Sequence changes in a nanobody designed against a bacterial heme-binding protein

The target is a bacterial heme-binding protein, with this sequence: MKRVLNVGTALFLATTVLAGTQAGAQLADKKVLTLAAAKKMAAAAEAEATKNNWRVVIAIVDDGGHLLYLQRTDETQIGSIDIAIGKATTSVALKRPSKAVEDIIAGGRNAFLGVKGMTPLQGGLPIMVDNKLVGAIGVSGVTSQQDEQIAKVGLEALVK

The starting binder is a nanobody, numbered sequentially along its chain: QVQLQESGGGLVQAGGSLRLSCAASAALPRIFVMGWYRQAPGKERAAAAAAFINGETIAADSVKGRFTISRDNAKNTVYLQMNSLKPEDTAVYYCAAQLSSRSMDAYWGQGTQVTVSS

Structure prediction before any mutation:
């Protein structure tokens, strides 16, 4: 038992030292959100919107804020296109719901209007898998609260 | 460049109302967000209210329920209806605009003075 523990301890120490010397590695692995996953979330979000007779734009972006999926229900106002995308990109950029930025501006901070990629309106949610950001979903077309309700149902279709 | 022209400022007694207007140059078909900032004497410029291209709005907690922002997308014009005015609403009010969600450029008007006397 002590001989096995001593050998195991030496292996752990050697592995720890090697892992420590590689802590500064210049490249890391990451999971990437797929179109199939985006379609699954969008279908669930669309179902929630349809159930409530809500017409919306659903946007899903990857972890770099690049558009992966966009859907506009017929007759949804075209102004909701850029807003849905903006809510998603805001959530990715900050790793937080876009409501968090809206709350900051409502509290009197003025630094967030005019910031590239910022849409400080509720309705965007980050997509987190194993505590890692893989993208975001953004919704626009109804009230901000209803937009976020739709986004949450879409998000929960992939992540719970 | 975007040119913003404010109007409607002035002197008003406490409890009164004013309506501010801001028009962007007619050559621009769409502006992502337009809104109002204000700067009271000796204070930093702070957001008052903004209206987005889809009709969604935000307002500072200090003006909610008293100020109403509205927007005419066809005219690239934003309006601020200010009711129940208080002396602490005294400030220079600036119109601001952001042309797209992907731009860092914020455009500012020259400002219009609002003075609320007791």
């Amino acid at each position: 038992m002590k001989r096995v523990l001593n050998v195991g301890t030496a292996l752990f120490l050697a592995t720890t030292v090697l892992a420590g010397t590689q802590a500064g590695a210049q490249l890391a692995d990451k999971k990437v959100l797929t179109l199939a996953a985006a379609k699954k979330m969008a279908a669930a979000a669309e179902a929630e919107a349809t159930k409530n007779n809500w017409r919306v734009v659903i946007a899903i972006v990857d972890d770099g804020g690049h558009l992966l999926y966009l859907q506009r229900t017929d007759e949804t106002q075209i102004g909701s296109i850029d807003i849905a995308i903006g809510k998603a990109t805001t959530s990715v950029a900050l790793k937080r719901p876009s409501k968090a930025v809206e709350d900051i501006i409502a509290g009197g901070r003025n630094a967030f209007l005019g910031v590239k990629g910022m849409t400080p309106l509720q309705g965007g949610l980050p997509i987190m898998v194993d505590n890692k950001l893989v993208g975001a979903i953004g919704v626009s077309g109804v009230t901000s609260q209803q937009d976020e309700q739709i986004a949450k149902v879409g998000l929960e279709a992939l992540v719970k | 460049q975007v040119q913003l022209q404010e109007s409607g400022g002035g002197l008003v007694q406490a409890g009164g109302s004013l309506r501010l207007s801001c028009a962007a140059s007619a050559a621009l078909p769409r502006i992502f967000v337009m809104g109002w900032y204000r700067q009271a004497p000796g204070k930093e410029r702070a957001a008052a209210a903004a209206a987005f291209i889809n009709g969604e709005t935000i307002a500072a907690d200090s003006v909610k329920g008293r100020f109403t922002i509205s927007r005419d997308n066809a005219k690239n014009t934003v309006y601020l209806q200010m009711n129940s005015l208080k002396p602490e609403d005294t400030a220079v009010y600036y119109c601001a605009a952001q042309l797209s969600s992907r731009s860092m450029d914020a455009y500012w008007g020259q400002g219009t003075q609002v003075t609320v006397s007791s």

All structures and effects of sequence changes described here are computed predictions, not measurements.

Next to the starting design, the arginine 30 to phenylalanine variant is predicted to bind about equally well. The CDR1 arginine has no consistent contact, whereas the ring rests on target Ile78. This added hydrophobic contact brings no clear benefit, and Arg30 stays.

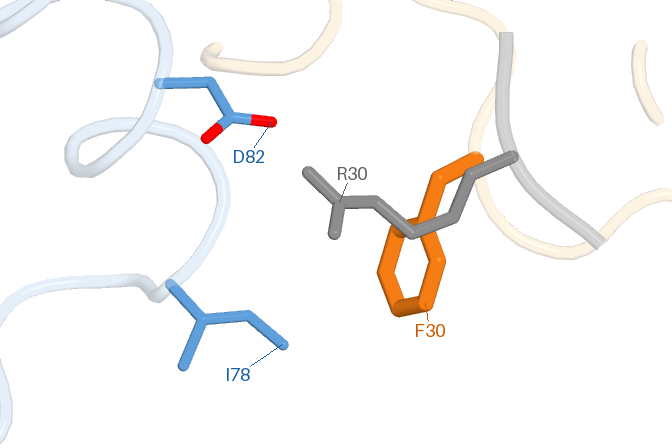
Arginine 30 to phenylalanine near target Ile78 and Asp82, with the old side chain gray, the new one orange and target residues blue. Throughout, dashed lines are the polar contacts of just the one model drawn; a bond that most other predictions lack is treated as absent in the text.

Changing serine 101 to leucine, in CDR3, is expected to favour interaction with the target. The serine forms a backbone hydrogen bond with target Gly117, while the leucine lies against target Asp82, Ile85 and Gly86. Burying a nonpolar side chain on this helix probably outweighs the loss of that bond and another from binder Gln98 to target Gly114. Leu101 is carried forward.

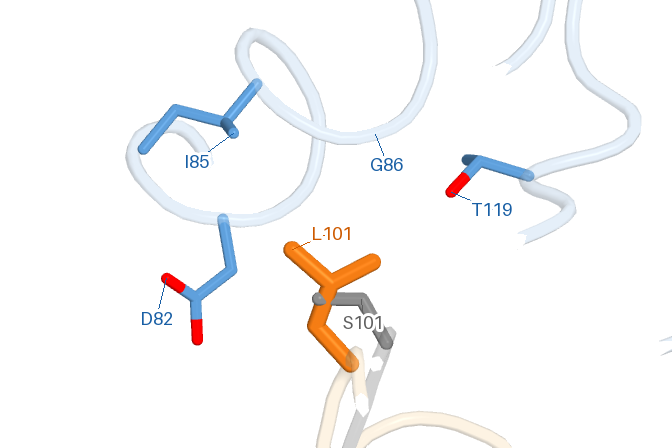
Serine 101 to leucine, with target Asp82, Ile85, Gly86 and Thr119.

Combining phenylalanine 32 to valine with alanine 50 to leucine is affinity-neutral in the model. In CDR1, valine gives up the ring's contacts with target Asp82 and Ile83. In CDR2, position 50 leaves target Phe112 and only grazes target Ile105. New hydrogen bonds from binder Asn54 and Glu56 may offset the losses. Neither change is kept.

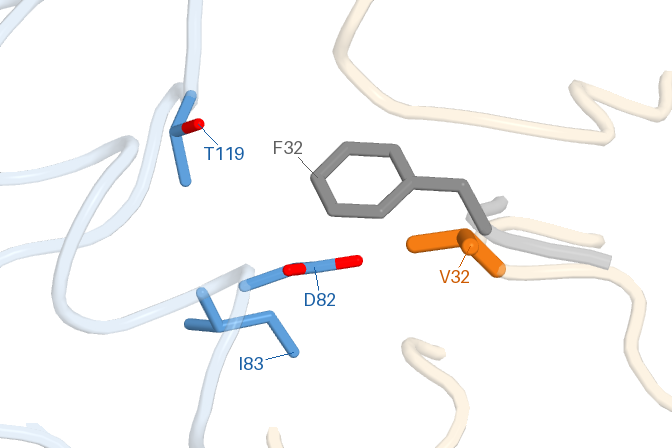
Phenylalanine 32 to valine, with target Asp82, Ile83 and Thr119.

Compared with the best design so far, the leucine 28 to isoleucine variant has about the same predicted binding. Neither residue makes lasting contact from this CDR1 position, so a swap between similar side chains probably matters little. Leu28 remains.

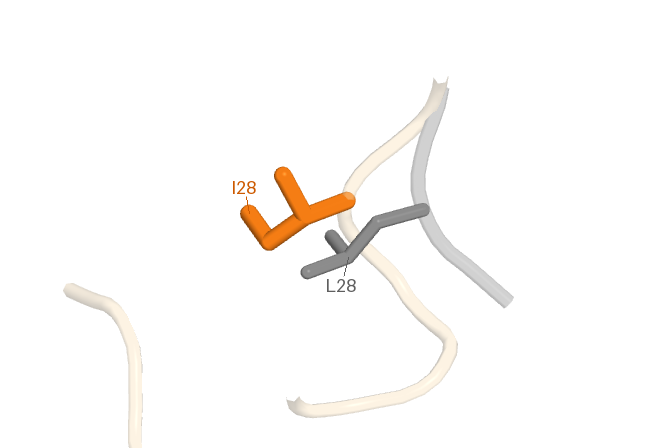
Leucine 28 to isoleucine, with no target residue close enough to be drawn.

With asparagine 54 to leucine and glutamate 56 to lysine together, interaction is predicted to be strongly disfavoured. The model finds no reliable binding arrangement. In the original CDR2, Asn54 hydrogen-bonds to target Ser140 and, through backbone, to Gln77, while Glu56 forms a salt bridge with target Lys87 and a hydrogen bond with Ser144. Leucine has no polar side chain, and lysine would face a like charge. Either could be responsible, and both are discarded.

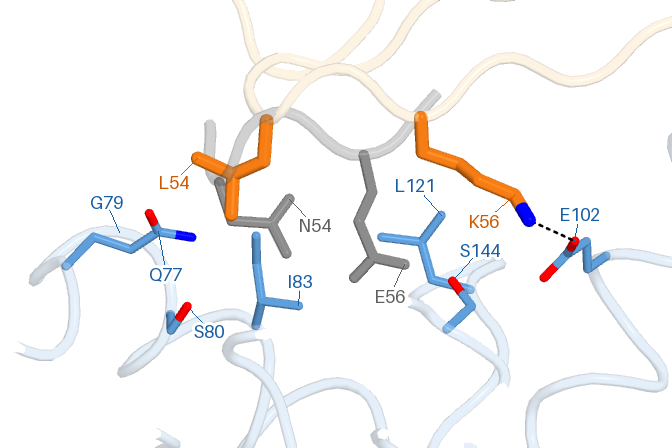
Asparagine 54 to leucine and glutamate 56 to lysine, with target residues including Gln77, Ser80, Ile83 and Ser144.

Pairing phenylalanine 52 to proline with isoleucine 58 to aspartate sharply reduces predicted affinity. The complex cannot be modelled with confidence. In CDR2, Phe52 normally covers target Ile83, Pro120 and Leu121, and Ile58 meets target Glu102 and Ile105. Proline removes the ring and constrains the backbone, while aspartate would bring negative charge near Glu102. Their effects cannot be separated, and neither is retained.

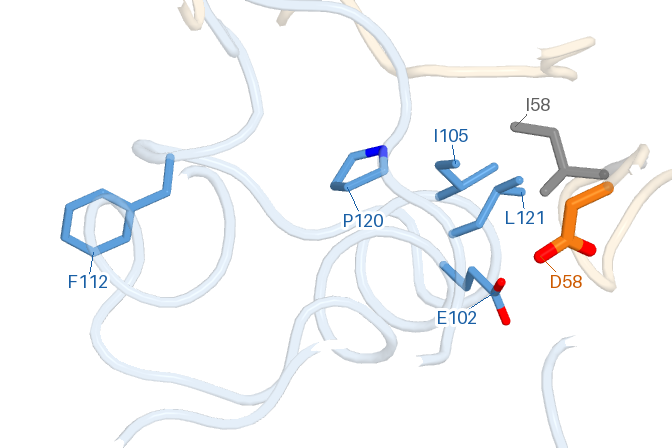
Isoleucine 58 to aspartate, with target residues including Glu102 and Ile105.

Against the best design so far, the isoleucine 53 to leucine variant is predicted to bind worse. This CDR2 isoleucine touches both target Gly79 and Ile83, but leucine reaches only Gly79. Since the two are equal in size, the position of the branch appears to govern the fit against the helix. Ile53 stays.

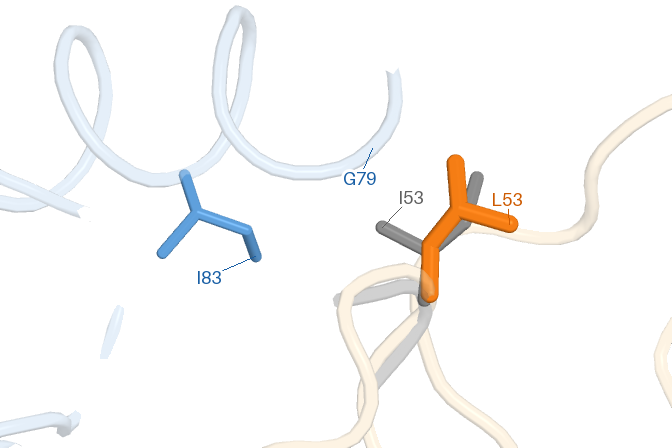
Isoleucine 53 to leucine, with target Gly79 and Ile83.

Under the valine 33 to methionine change, the modelled interaction is favoured. This CDR1 position exchanges a contact with target Phe112 for one with Val115, and binder Tyr37 loses a hydrogen bond to the backbone of target Leu113. The longer, flexible side chain may suit this hydrophobic stretch, though the contacts alone do not explain the gain. Met33 is carried forward.

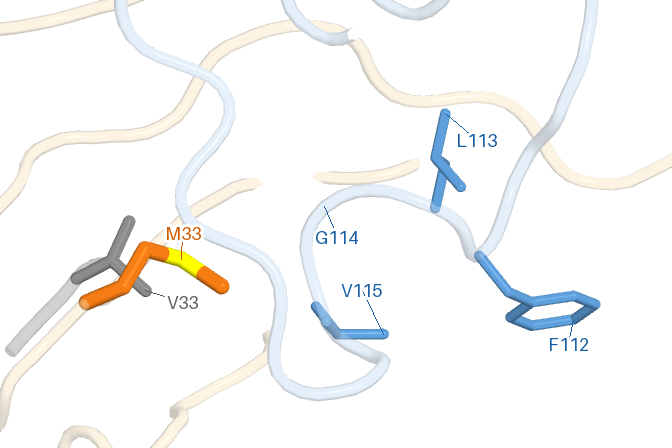
Valine 33 to methionine, with target Phe112, Leu113, Gly114 and Val115.

Asparagine 54 to methionine is predicted to be a strongly affinity-reducing change. Methionine still touches target Gln77 and Gly79, but the hydrogen bonds to Gln77 and Ser140 disappear. The binder shifts toward target Leu113, and its Glu56 loses the salt bridge to target Lys87. The small polar side chain seems to hold CDR2 in position, so Asn54 is retained.

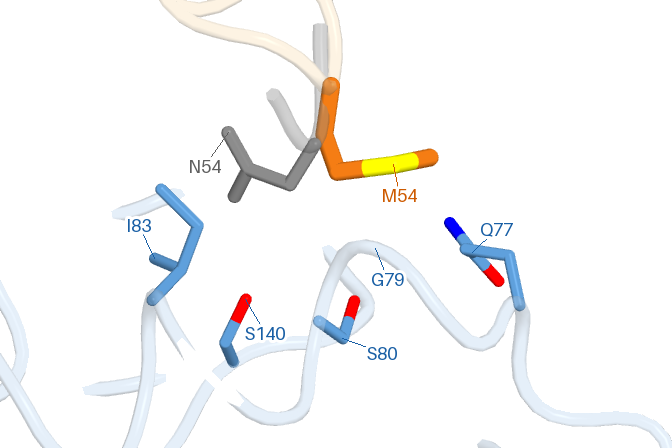
Asparagine 54 to methionine, with target Gln77, Gly79, Ser80, Ile83 and Ser140.

Relative to the best design so far, the methionine 104 to serine variant is expected to bind about as well. The CDR3 methionine only brushes target Val115, Lys116 and Gly117, and serine sits against Lys116. Bulk appears unnecessary here, but the change offers no clear gain and is not adopted.

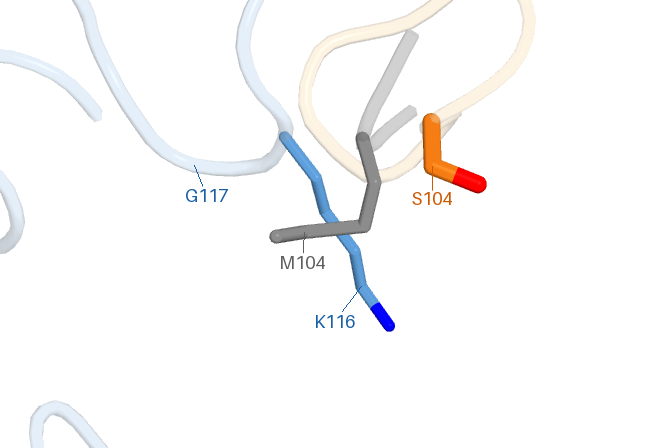
Methionine 104 to serine, with target Lys116 and Gly117.

When phenylalanine 52 to isoleucine accompanies leucine 101 to asparagine, the computed interaction is heavily disfavoured. No dependable complex emerges. The pair takes the aromatic ring from target Ile83, Pro120 and Leu121 and puts a polar amide where leucine met target Asp82 and Ile85. Weakening two packing sites at once is a plausible cause, and both changes are dropped.

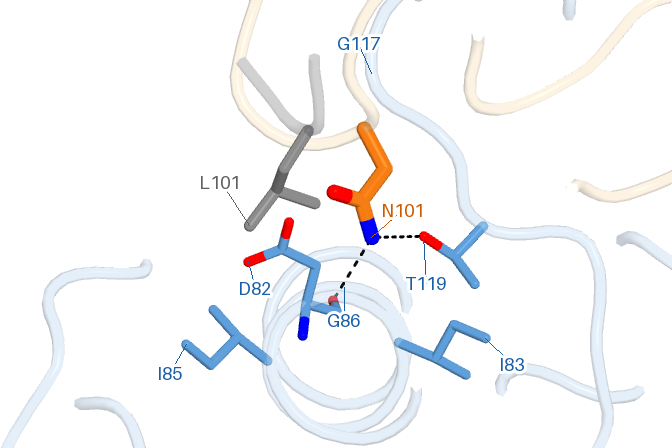
Leucine 101 to asparagine, with target residues including Asp82, Ile85 and Gly86.

Arginine 30 to glycine is an affinity-neutral change in the prediction. The arginine, which by now touches target Ile78, gives way to a residue with no stable contact. Arginine, phenylalanine and glycine thus fare alike, suggesting that this position contributes little. Arg30 is left in place.

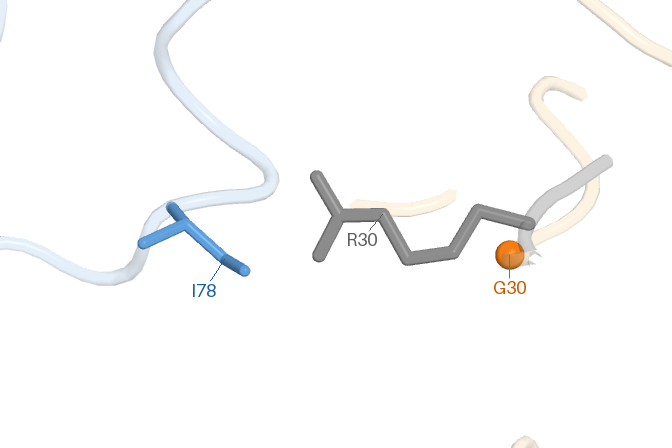
Arginine 30 to glycine, with target Ile78.

Next to the best design so far, the phenylalanine 32 to serine variant is predicted to bind far worse. The ring lies against target Asp82, Ile83 and Thr119, whereas serine scarcely reaches Asp82. Binder Leu101 moves from target Asp82 and Ile85 to Ile83 and Thr119, as if filling the vacancy. Valine was tolerated earlier, albeit alongside another change, so nonpolar character may matter more than the ring itself. Phe32 stays.

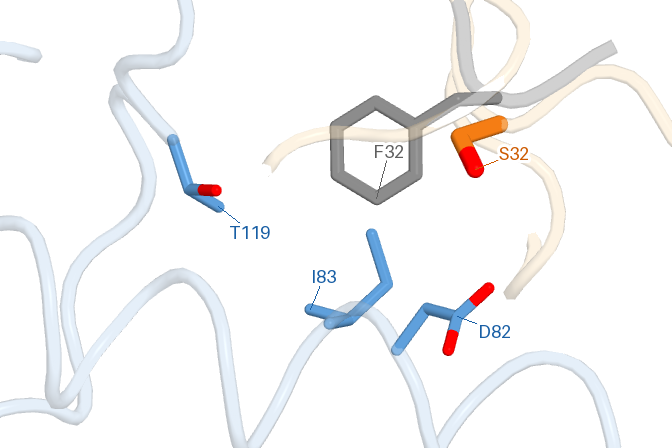
Phenylalanine 32 to serine, with target Asp82, Ile83 and Thr119.

Changing glutamate 56 to isoleucine is expected to disfavour the interaction. Isoleucine preserves contact with target Leu121 but forfeits the salt bridge to Lys87 and the hydrogen bond to Ser144. Those bonds seem to be worth more than relief from the nearby negative charge of target Asp147. Glu56 is retained.

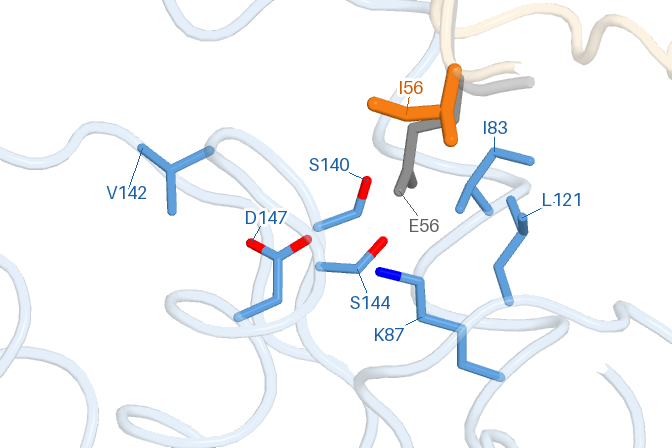
Glutamate 56 to isoleucine, with target residues including Lys87, Leu121, Ser144 and Asp147.

Together, alanine 59 to phenylalanine and leucine 101 to glutamate greatly reduce modelled affinity. Position 59, in CDR2, only skims target Ala106 with either side chain. Glu101 touches target Gly86 but loses leucine's contacts with Asp82 and Ile85. A negative charge near Asp82 is the likelier cause, although it is not tested alone. The pair is set aside.

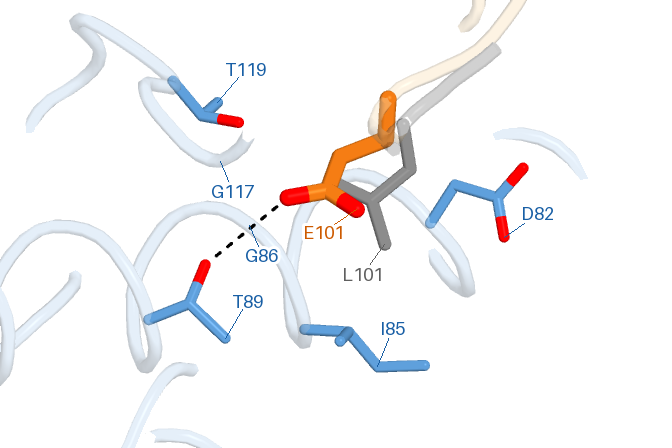
Leucine 101 to glutamate, with target residues including Asp82, Ile85 and Gly86.

Compared with the best design so far, the variant combining isoleucine 58 to phenylalanine with alanine 59 to phenylalanine is predicted to bind better. Phe58 keeps the contacts with target Glu102 and Ile105 and extends to Ala106, which Phe59 hardly touches. Binder Asn54 also gains a hydrogen bond to target Ser80. Broader coverage of the helix by Phe58 may explain the gain, but neither change can be credited separately. Both are carried forward.

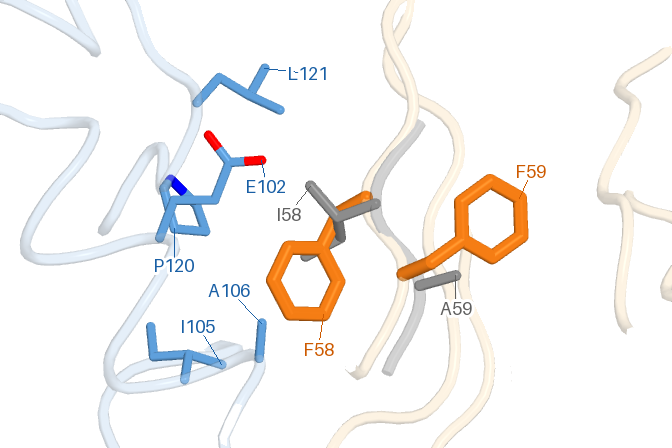
Isoleucine 58 to phenylalanine and alanine 59 to phenylalanine, with target residues including Glu102, Ile105 and Ala106.

Under the phenylalanine 52 to histidine change, the predicted interaction is strongly disfavoured. Both rings touch target Ile83 and Leu121, so the contacts do not account for the difference. Histidine is smaller and more polar, and is probably costly to bury against these hydrophobic side chains. Phe52 stays.

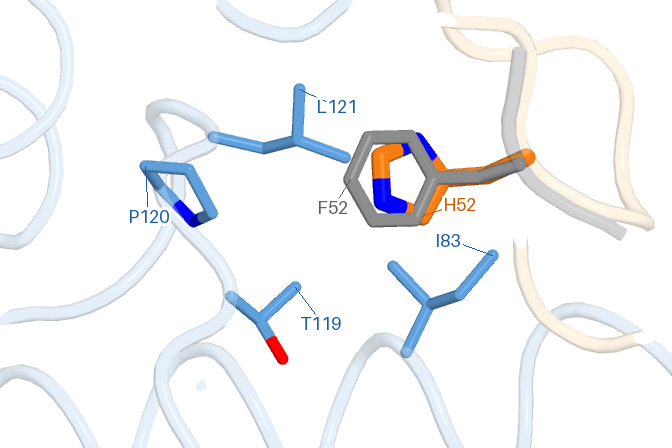
Phenylalanine 52 to histidine, with target Ile83, Thr119, Pro120 and Leu121.

The best design overall carries Met33, Phe58, Phe59 and Leu101. It is predicted to bind far better than the starting design, with a confidently modelled interface.

Its sequence is: QVQLQESGGGLVQAGGSLRLSCAASAALPRIFMMGWYRQAPGKERAAAAAAFINGETFFADSVKGRFTISRDNAKNTVYLQMNSLKPEDTAVYYCAAQLSLRSMDAYWGQGTQVTVSS

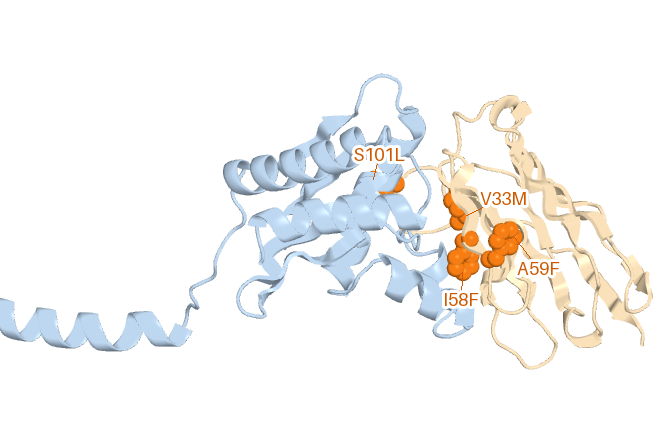
The final complex, with the target pale blue, the binder pale orange and side chains that differ from the start shown as orange spheres.

For this target, the predictions favour nonpolar packing around a small polar network. Binder Phe32, Phe52 and Ile53 surround target Ile83, and Leu101 covers target Asp82 and Ile85 on the same helix. Binder Phe58, introduced with Phe59, lies along target Glu102, Ile105 and Ala106. Methionine is preferred to valine at binder position 33, although it is not among the final design's main contacts. The polar network calls for asparagine at 54, bonding to target Gln77, Ser80 and Ser140, and glutamate at 56, pairing with target Lys87. Binder positions 28, 30 and 104 tolerate the changes tried.

The predictions argue against polar residues at binder positions 32 and 52, leucine at 53, and hydrophobic replacements at 54 or 56. On the weaker evidence of paired changes, they also discourage lysine at 56, aspartate at 58, proline or isoleucine at 52, and asparagine or glutamate at 101.